Mutating a helical minibinder against an excisionase-family protein

The target was a DNA binding domain-containing protein of the excisionase family, from Selenomonadaceae. Its site was a mostly helical surface, with exposed hydrophobic side chains next to acidic ones.

Target sequence: MKIMLGKIRAENNLTQQEVADMIGISLRMYQRLECAESNGSIKIREKISDLFKISSDKLFLKVKDIRKDESSMITTNKKLYDVDEFCTQVLNNKISKSTIYAKIKTGEIKAIKIGRKPLIPAWFVEELLTSHNI

Starting minibinder, 87 residues: SDEDDELEIILAQIIAIIAAVFKSIKKVQAKIKKLQQQLQKAGGKGGKKTKKKEQELQKLKQRLARLRRIAARLIARAKKIRAKLAA

Co-folded model of the target and the binder:
């Protein structure tokens, strides 16, 4: 496993063939991506990033660089954020919790509501940070 | 509980992947329909162009079958997780 992509795929219980089918490329082309024999086109990298909800920069990190990125991912490698975590760790208390709850209700902030507990997916947080320089 | 919180995270991930699989199914179905229309207009005439399109159609049908099996597997896993969370 030469890049992070292979680990992420395996953690999601997907074969290389299955991911290749989902993004619309050949098995051989997908295998070249996982082995770092190809970087893939921008379009292919975006499809993989969208599939796993993880930035292409993190997916294409080499295995030996995983310790550095894994340390960062461990501190922010949550798959879901509660409102307190989103407020403090992502927004640095610049937006109140009641504003966050209101924006979840309107759909401006993406959240998965499990019982009464709204949880904000890490992919939304990552997209927000890369798109709006937060 | 911590176990329930982990299961809810896994469920959310599976649901997102299921959505991506159905999006891919739609795209593959559209390509199949387009190729079938092109082959129908050719009137079944032989030739290298028609044979290549027939081979591409077969590959797309195989991909569609694999995508449907992935969706079924993920839906079944999601149902098991929901049952654990409901218990």
């Amino acid at each position: 496993m030469k890049i992070m992509l292979g680990k992420i795929r395996a953690e999601n219980n997907l074969t290389q063939q299955e991911v290749a089918d989902m993004i619309g490329i050949s098995l051989r082309m997908y295998q070249r991506l996982e082995c770092a024999e190809s970087n893939g086109s921008i379009k292919i990298r975006e499809k993989i990033s969208d599939l796993f909800k993880i930035s292409s920069d993190k997916l294409f990190l080499k295995v030996k660089d995983i310790r550095k990125d894994e340390s960062s991912m461990i501190t922010t490698n949550k798959k879901l954020y509660d409102v307190d975590e989103f407020c403090t760790q992502v927004l640095n208390n610049k937006i109140s919790k009641s504003t966050i709850y209101a924006k979840i209700k309107t759909g401006e902030i993406k959240a998965i509501k499990i019982g009464r507990k709204p949880l904000i997916p890490a992919w939304f947080v990552e997209e927000l940070l890369t798109s709006h320089n937060i | 509980s911590d176990e329930d919180d982990e299961l809810e995270i896994i469920l959310a991930q599976i649901i997102a992947i299921i959505a991506a699989v159905f999006k891919s199914i739609k795209k593959v179905q559209a390509k199949i329909k387009k190729l079938q229309q092109q082959l129908q207009k050719a009137g079944g005439k032989g030739g290298k162009k028609t044979k290549k399109k027939e081979q591409e159609l077969q590959k797309l049908k195989q991909r569609l079958a694999r995508l449907r099996r992935i969706a079924a597997r993920l839906i079944a896993r999601a149902k098991k997780i929901r049952a654990k969370l409901a218990a």

Target M22 lay at the centre of the site, with L14 nearby and the acidic E18 and D21 along its own helix. The binder's first helix laid I17, V21 and S24 against M22, while I9 reached target L80. Its second helix added L67 and I70, along with three arginines: R63 and R66 paired with target D21, and R73 with target E18. All structures and changes in binding here were computed, not measured. Each round was compared with the reference, the best design up to that point.

Round 1 changed R to N at position 66, and the variant ranked far below the starting design. Binder R66 had rested against target Q17 and formed a salt bridge with D21. With asparagine, the model could no longer place the binder with confidence. A short, neutral amide probably lacked both the reach and the charge for this acidic edge.

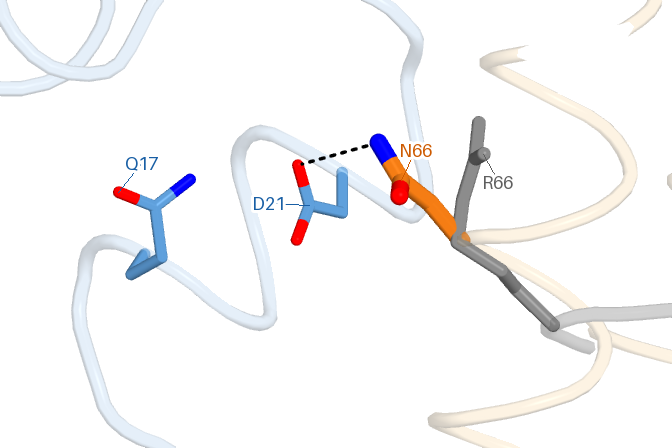
R to N at binder position 66 beside target Q17 and D21, with the old side chain gray, the new one orange and target residues blue. In every panel, a dashed line is a polar contact in that particular model; the text goes by what most predictions agree on, which may be fewer bonds.

Round 2 combined D to H at position 5, I to M at 9, L to R at 67 and I to V at 70. The calculation strongly disfavored the set and gave no reliable complex. Binder D5 had only grazed the target, but I9 had covered target L80, and L67 and I70 had both leaned on M22. Putting a charge beside that methionine while shortening a neighbor may have spoiled the packing, though no mutation was isolated.

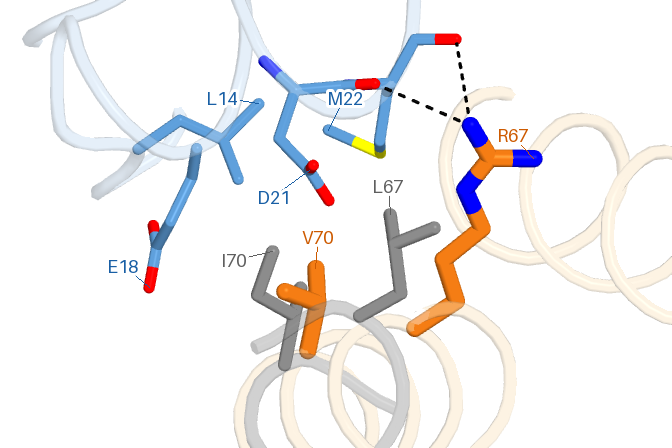
I to V at binder position 70 and L to R at 67, with target L14, E18, D21 and M22.

In round 3, R to I at position 63 with I to K at 70 scored far below the reference. Binder R63 had paired with target D21 and hydrogen bonded to the backbone of I25, neither of which an isoleucine side chain can do. Lysine brought a charge to where binder I70 had met target E18 and M22. Either mutation could explain why the binder's placement became uncertain.

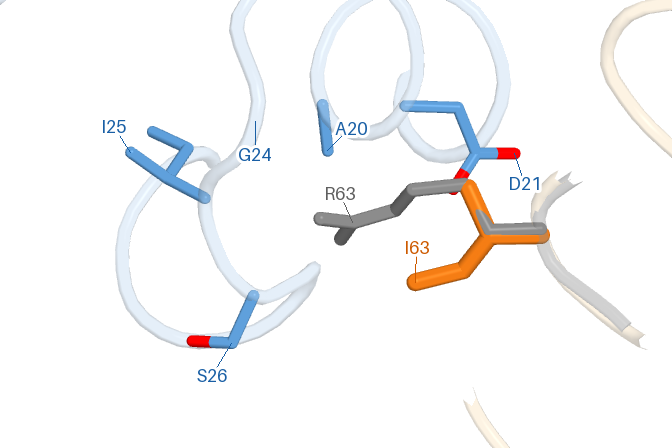
R to I at binder position 63, near target D21, G24 and I25.

Round 4 tried S to E at position 24 and L to R at 67, leaving the design much less likely to bind, by the model. The binder's small S24 had hydrogen bonded to the backbone of target M22, and L67 had lain against D21 and M22. No dependable pose emerged, perhaps because two long, charged side chains crowded the methionine.

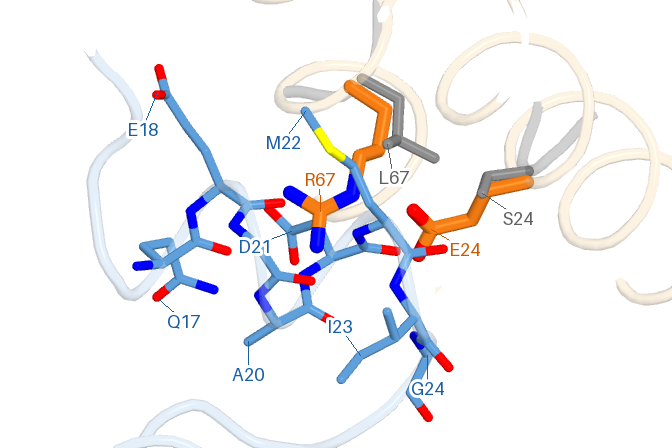
L to R at binder position 67 and S to E at 24, along target residues Q17 to G24.

Round 5 changed I to F at position 17, and this design ranked higher. The phenylalanine kept the isoleucine's contacts with target N12, L14 and M22 and also reached L51 and F52. The pose shifted, and binder L67 and I70 came away from target M22. The larger ring apparently covered enough extra hydrophobic surface to outweigh that loss. This variant became the reference.

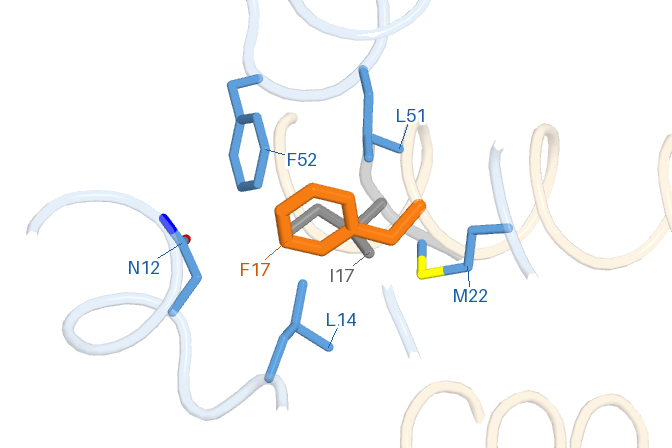
I to F at binder position 17, among target N12, L14, M22, L51 and F52.

Round 6 paired Q to M at position 13 with R to V at 63 and was heavily disfavored. Binder Q13 had scarcely touched target N12, whereas R63 still held D21 and the I25 backbone. Losing the arginine seemed the likelier reason that the model found no convincing arrangement.

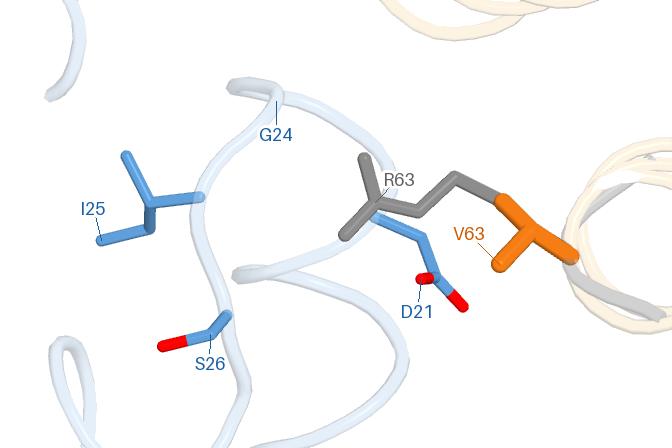
R to V at binder position 63, with target D21, G24, I25 and S26.

Round 7 made F to I at position 17, R to E at 66, L to F at 67 and I to T at 70. It ranked far lower, with no trustworthy pose. The ring that had reached target L51 and F52 was gone, and a glutamate replaced a salt-bridge partner of target D21, where it would be expected to repel. Binder residues lying against D21 and E18 changed as well, so the loss could not be assigned to one position.

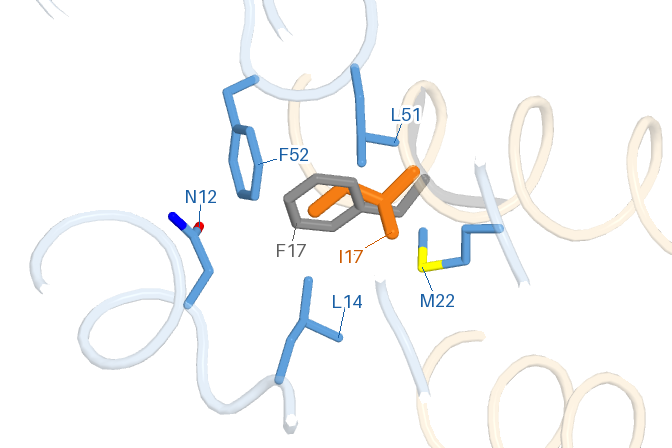
F to I at binder position 17, among target N12, L14, M22, L51 and F52.

In round 8, A to H at position 16 with F to L at 17 scored above the reference. Alanine had only brushed target K53; histidine packed against it and hydrogen bonded to the backbones of target D50 and L51. Leucine kept target M22 and L51 but gave up N12, L14 and F52, while binder L67 returned to M22. The new hydrogen bonds plausibly made up for the smaller side chain at 17, although neither mutation was tested alone. Both were carried forward.

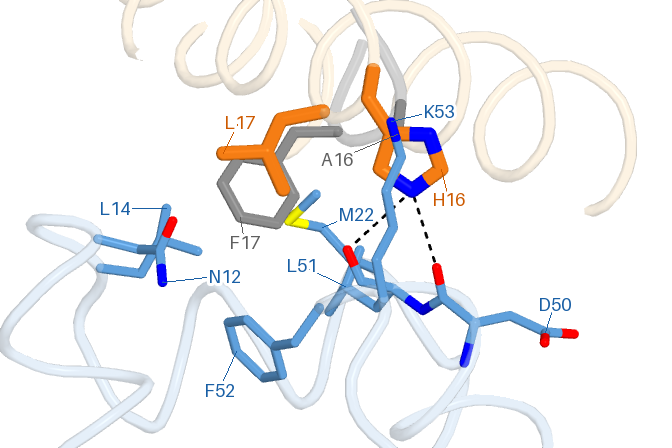
F to L at binder position 17 and A to H at 16, with target N12, L14, M22 and D50 to K53.

Round 9 introduced Q to T at position 13, H to Y at 16, V to F at 21 and R to H at 66, and the model judged binding much less likely. In the reference, binder Q13 hydrogen bonded to target N12, H16 held the target backbone, V21 sat on M22 and R66 paired with D21. The variant could not be placed reliably. Lost polar contacts and the bulk of the new rings may both have contributed.

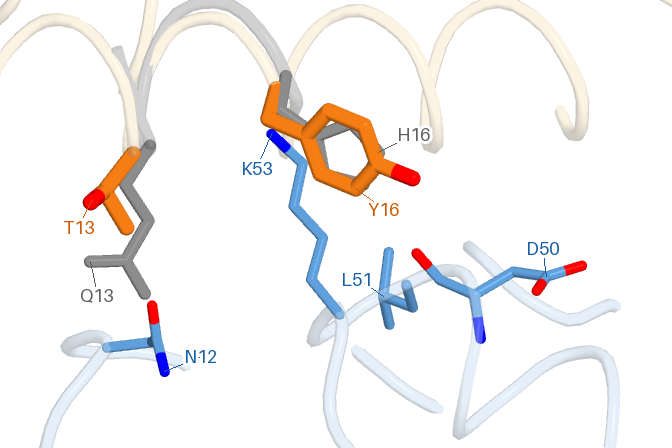
H to Y at binder position 16 and Q to T at 13, with target N12, D50, L51 and K53.

Round 10 changed L to I at position 17 and L to M at 67, and the pair scored far below the reference. Isoleucine kept target M22 and L51 and added N12, but the new methionine touched only D21, leaving M22. Binder H16 lost its hydrogen bond to target L51. Binder R63 exchanged its salt bridge with target D21 for a bond to that residue's backbone and came off G24. These conservative substitutions seemed to unsettle polar contacts on both helices.

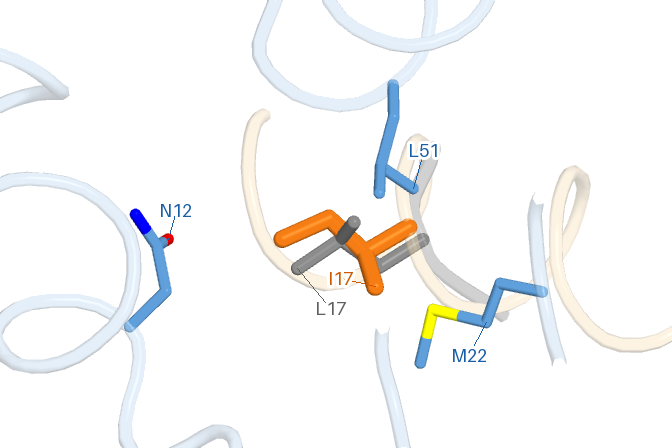
L to I at binder position 17, beside target N12, M22 and L51.

Round 11 tested V to P at position 21, which the calculation strongly disfavored. Proline still touched target M22, and binder A20 joined it, while R63 lost target G24 and I25 and gained a bond to the D21 backbone. The contacts alone hardly explained so large a drop. Proline lacks the amide hydrogen that a helix needs, so strain in the first helix was a reasonable suspect.

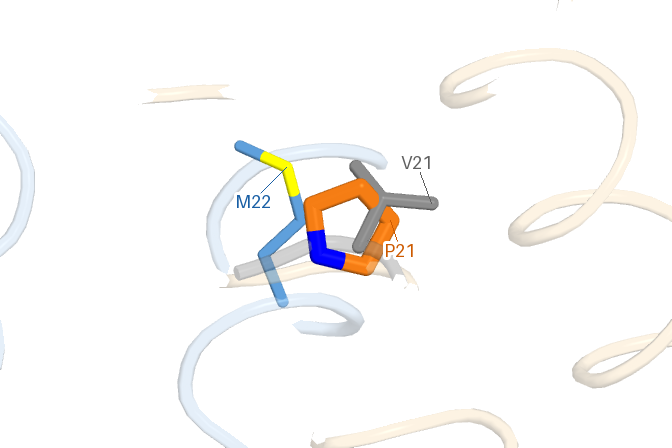
V to P at binder position 21, beside target M22.

In round 12, L to Q at position 17 with R to H at 73 ranked far lower. Glutamine put a polar amide where leucine had met target M22 and L51. Histidine, shorter and mostly neutral, was unlikely to reproduce binder R73's salt bridge to target E18 and hydrogen bond to the N13 backbone. The predicted complex was too uncertain to show which mattered more.

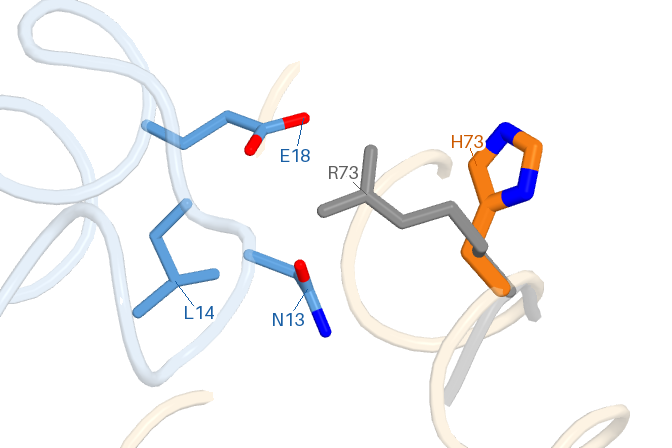
R to H at binder position 73, with target N13, L14 and E18.

Round 13 combined H to Y at position 16, R to M at 63, R to V at 66 and R to K at 77. By the model, this variant was far less likely to bind, and it had no well-defined pose. Binder R77 had been marginal, just reaching target N12 and N13. Removing both partners of target D21, along with the histidine that bonded to D50 and L51, was probably the greater cost.

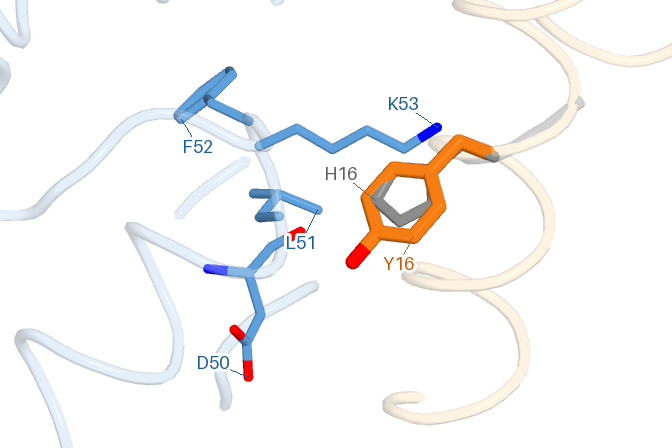
H to Y at binder position 16, with target D50, L51, F52 and K53.

Round 14 made Q to F at position 13 and S to D at 24, and it scored far below the reference. Both original side chains had formed hydrogen bonds, the glutamine to target N12 and the serine to the M22 backbone. A charged aspartate cannot donate such a bond and might be repelled by the acidic residues nearby. Without a credible pose, crowding by the phenylalanine could not be excluded either.

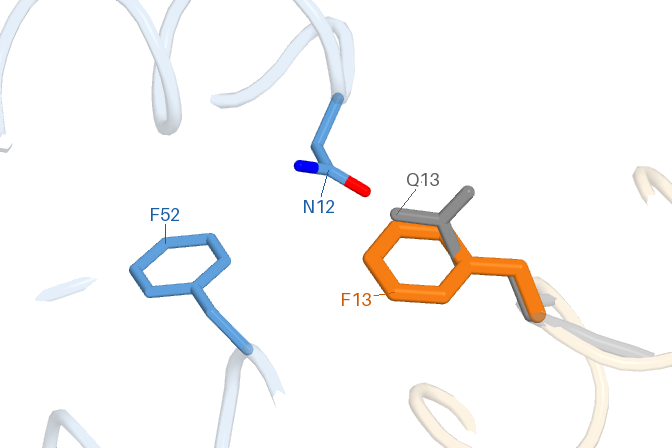
Q to F at binder position 13, near target N12 and F52.

Round 15 brought Q to M at position 13, L to F at 17, K to R at 34 and I to L at 70, and the calculation favored the combination. Binder F17 gained target N12, L14 and F52, kept L51 and let go of M22. Binder M13 lost the hydrogen bond to target N12 and only skimmed the surface. L70 preserved the contacts with target E18 and M22, and position 34 made no lasting contact before or after. The ring's wider reach was a plausible source of the gain, as in round 5, but it was not isolated here. All four mutations entered the reference.

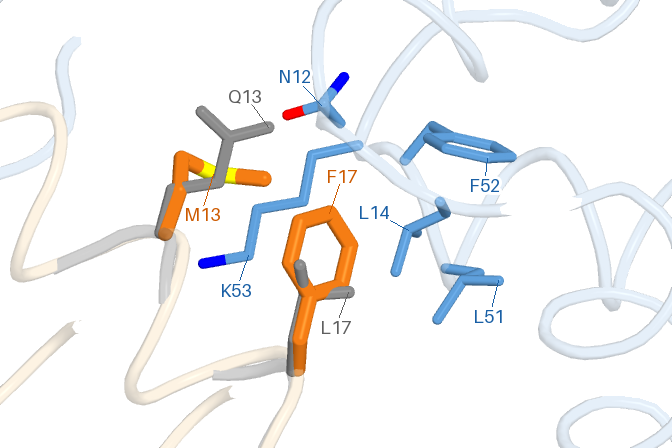
L to F at binder position 17 and Q to M at 13, with target N12, L14, L51, F52 and K53.

Round 16 changed L to I at position 67 and L to Y at 70, and the result ranked far lower. The two leucines had lain across target E18, D21 and M22, and without them the model could not settle on a complex. Branching near the backbone at 67, a bulky phenol at 70, or both may have kept the helices from fitting closely.

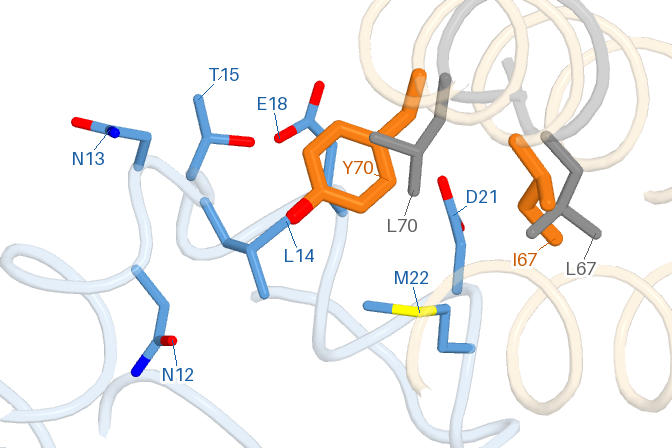
L to Y at binder position 70 and L to I at 67, near target L14, E18, D21 and M22.

The best design overall came from round 15. It ranked far above the start, had a confidently predicted interface, and carried M13, H16, F17, R34 and L70 as its changes.

Final sequence: SDEDDELEIILAMIIHFIAAVFKSIKKVQAKIKRLQQQLQKAGGKGGKKTKKKEQELQKLKQRLARLRRLAARLIARAKKIRAKLAA

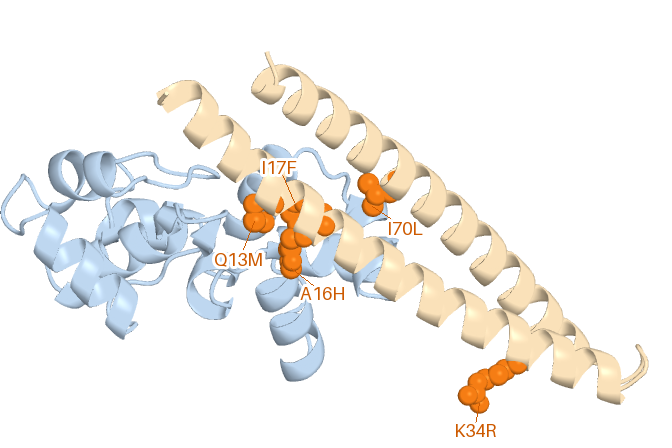
The final complex, with the target pale blue, the binder pale orange and side chains that differ from the start as orange spheres.

Taken together, the predictions favored a hydrophobic centre bordered by polar contacts. On the binder's first helix, that meant phenylalanine at 17 to span target L14, L51 and F52, although leucine also served alongside H16. Histidine at 16 supplied a hydrogen bond to the target backbone at L51, and I9 covered target L80. Around target M22, the favored designs kept valine at 21, a small hydrogen bond donor at 24, leucine at 67 and leucine or isoleucine at 70. On the second helix, they kept arginines at 63 and 66 facing target D21 and at 73 facing E18.

The calculation disfavored every variant that replaced one of those arginines, put a charge at 24, 67 or 70, placed an aromatic ring at 21, 67 or 70, or carried tyrosine at 16 or glutamine at 17. Most of those mutations came in groups, so the firmest warnings were the two tested alone: asparagine in place of R66, and proline at 21 within the first helix.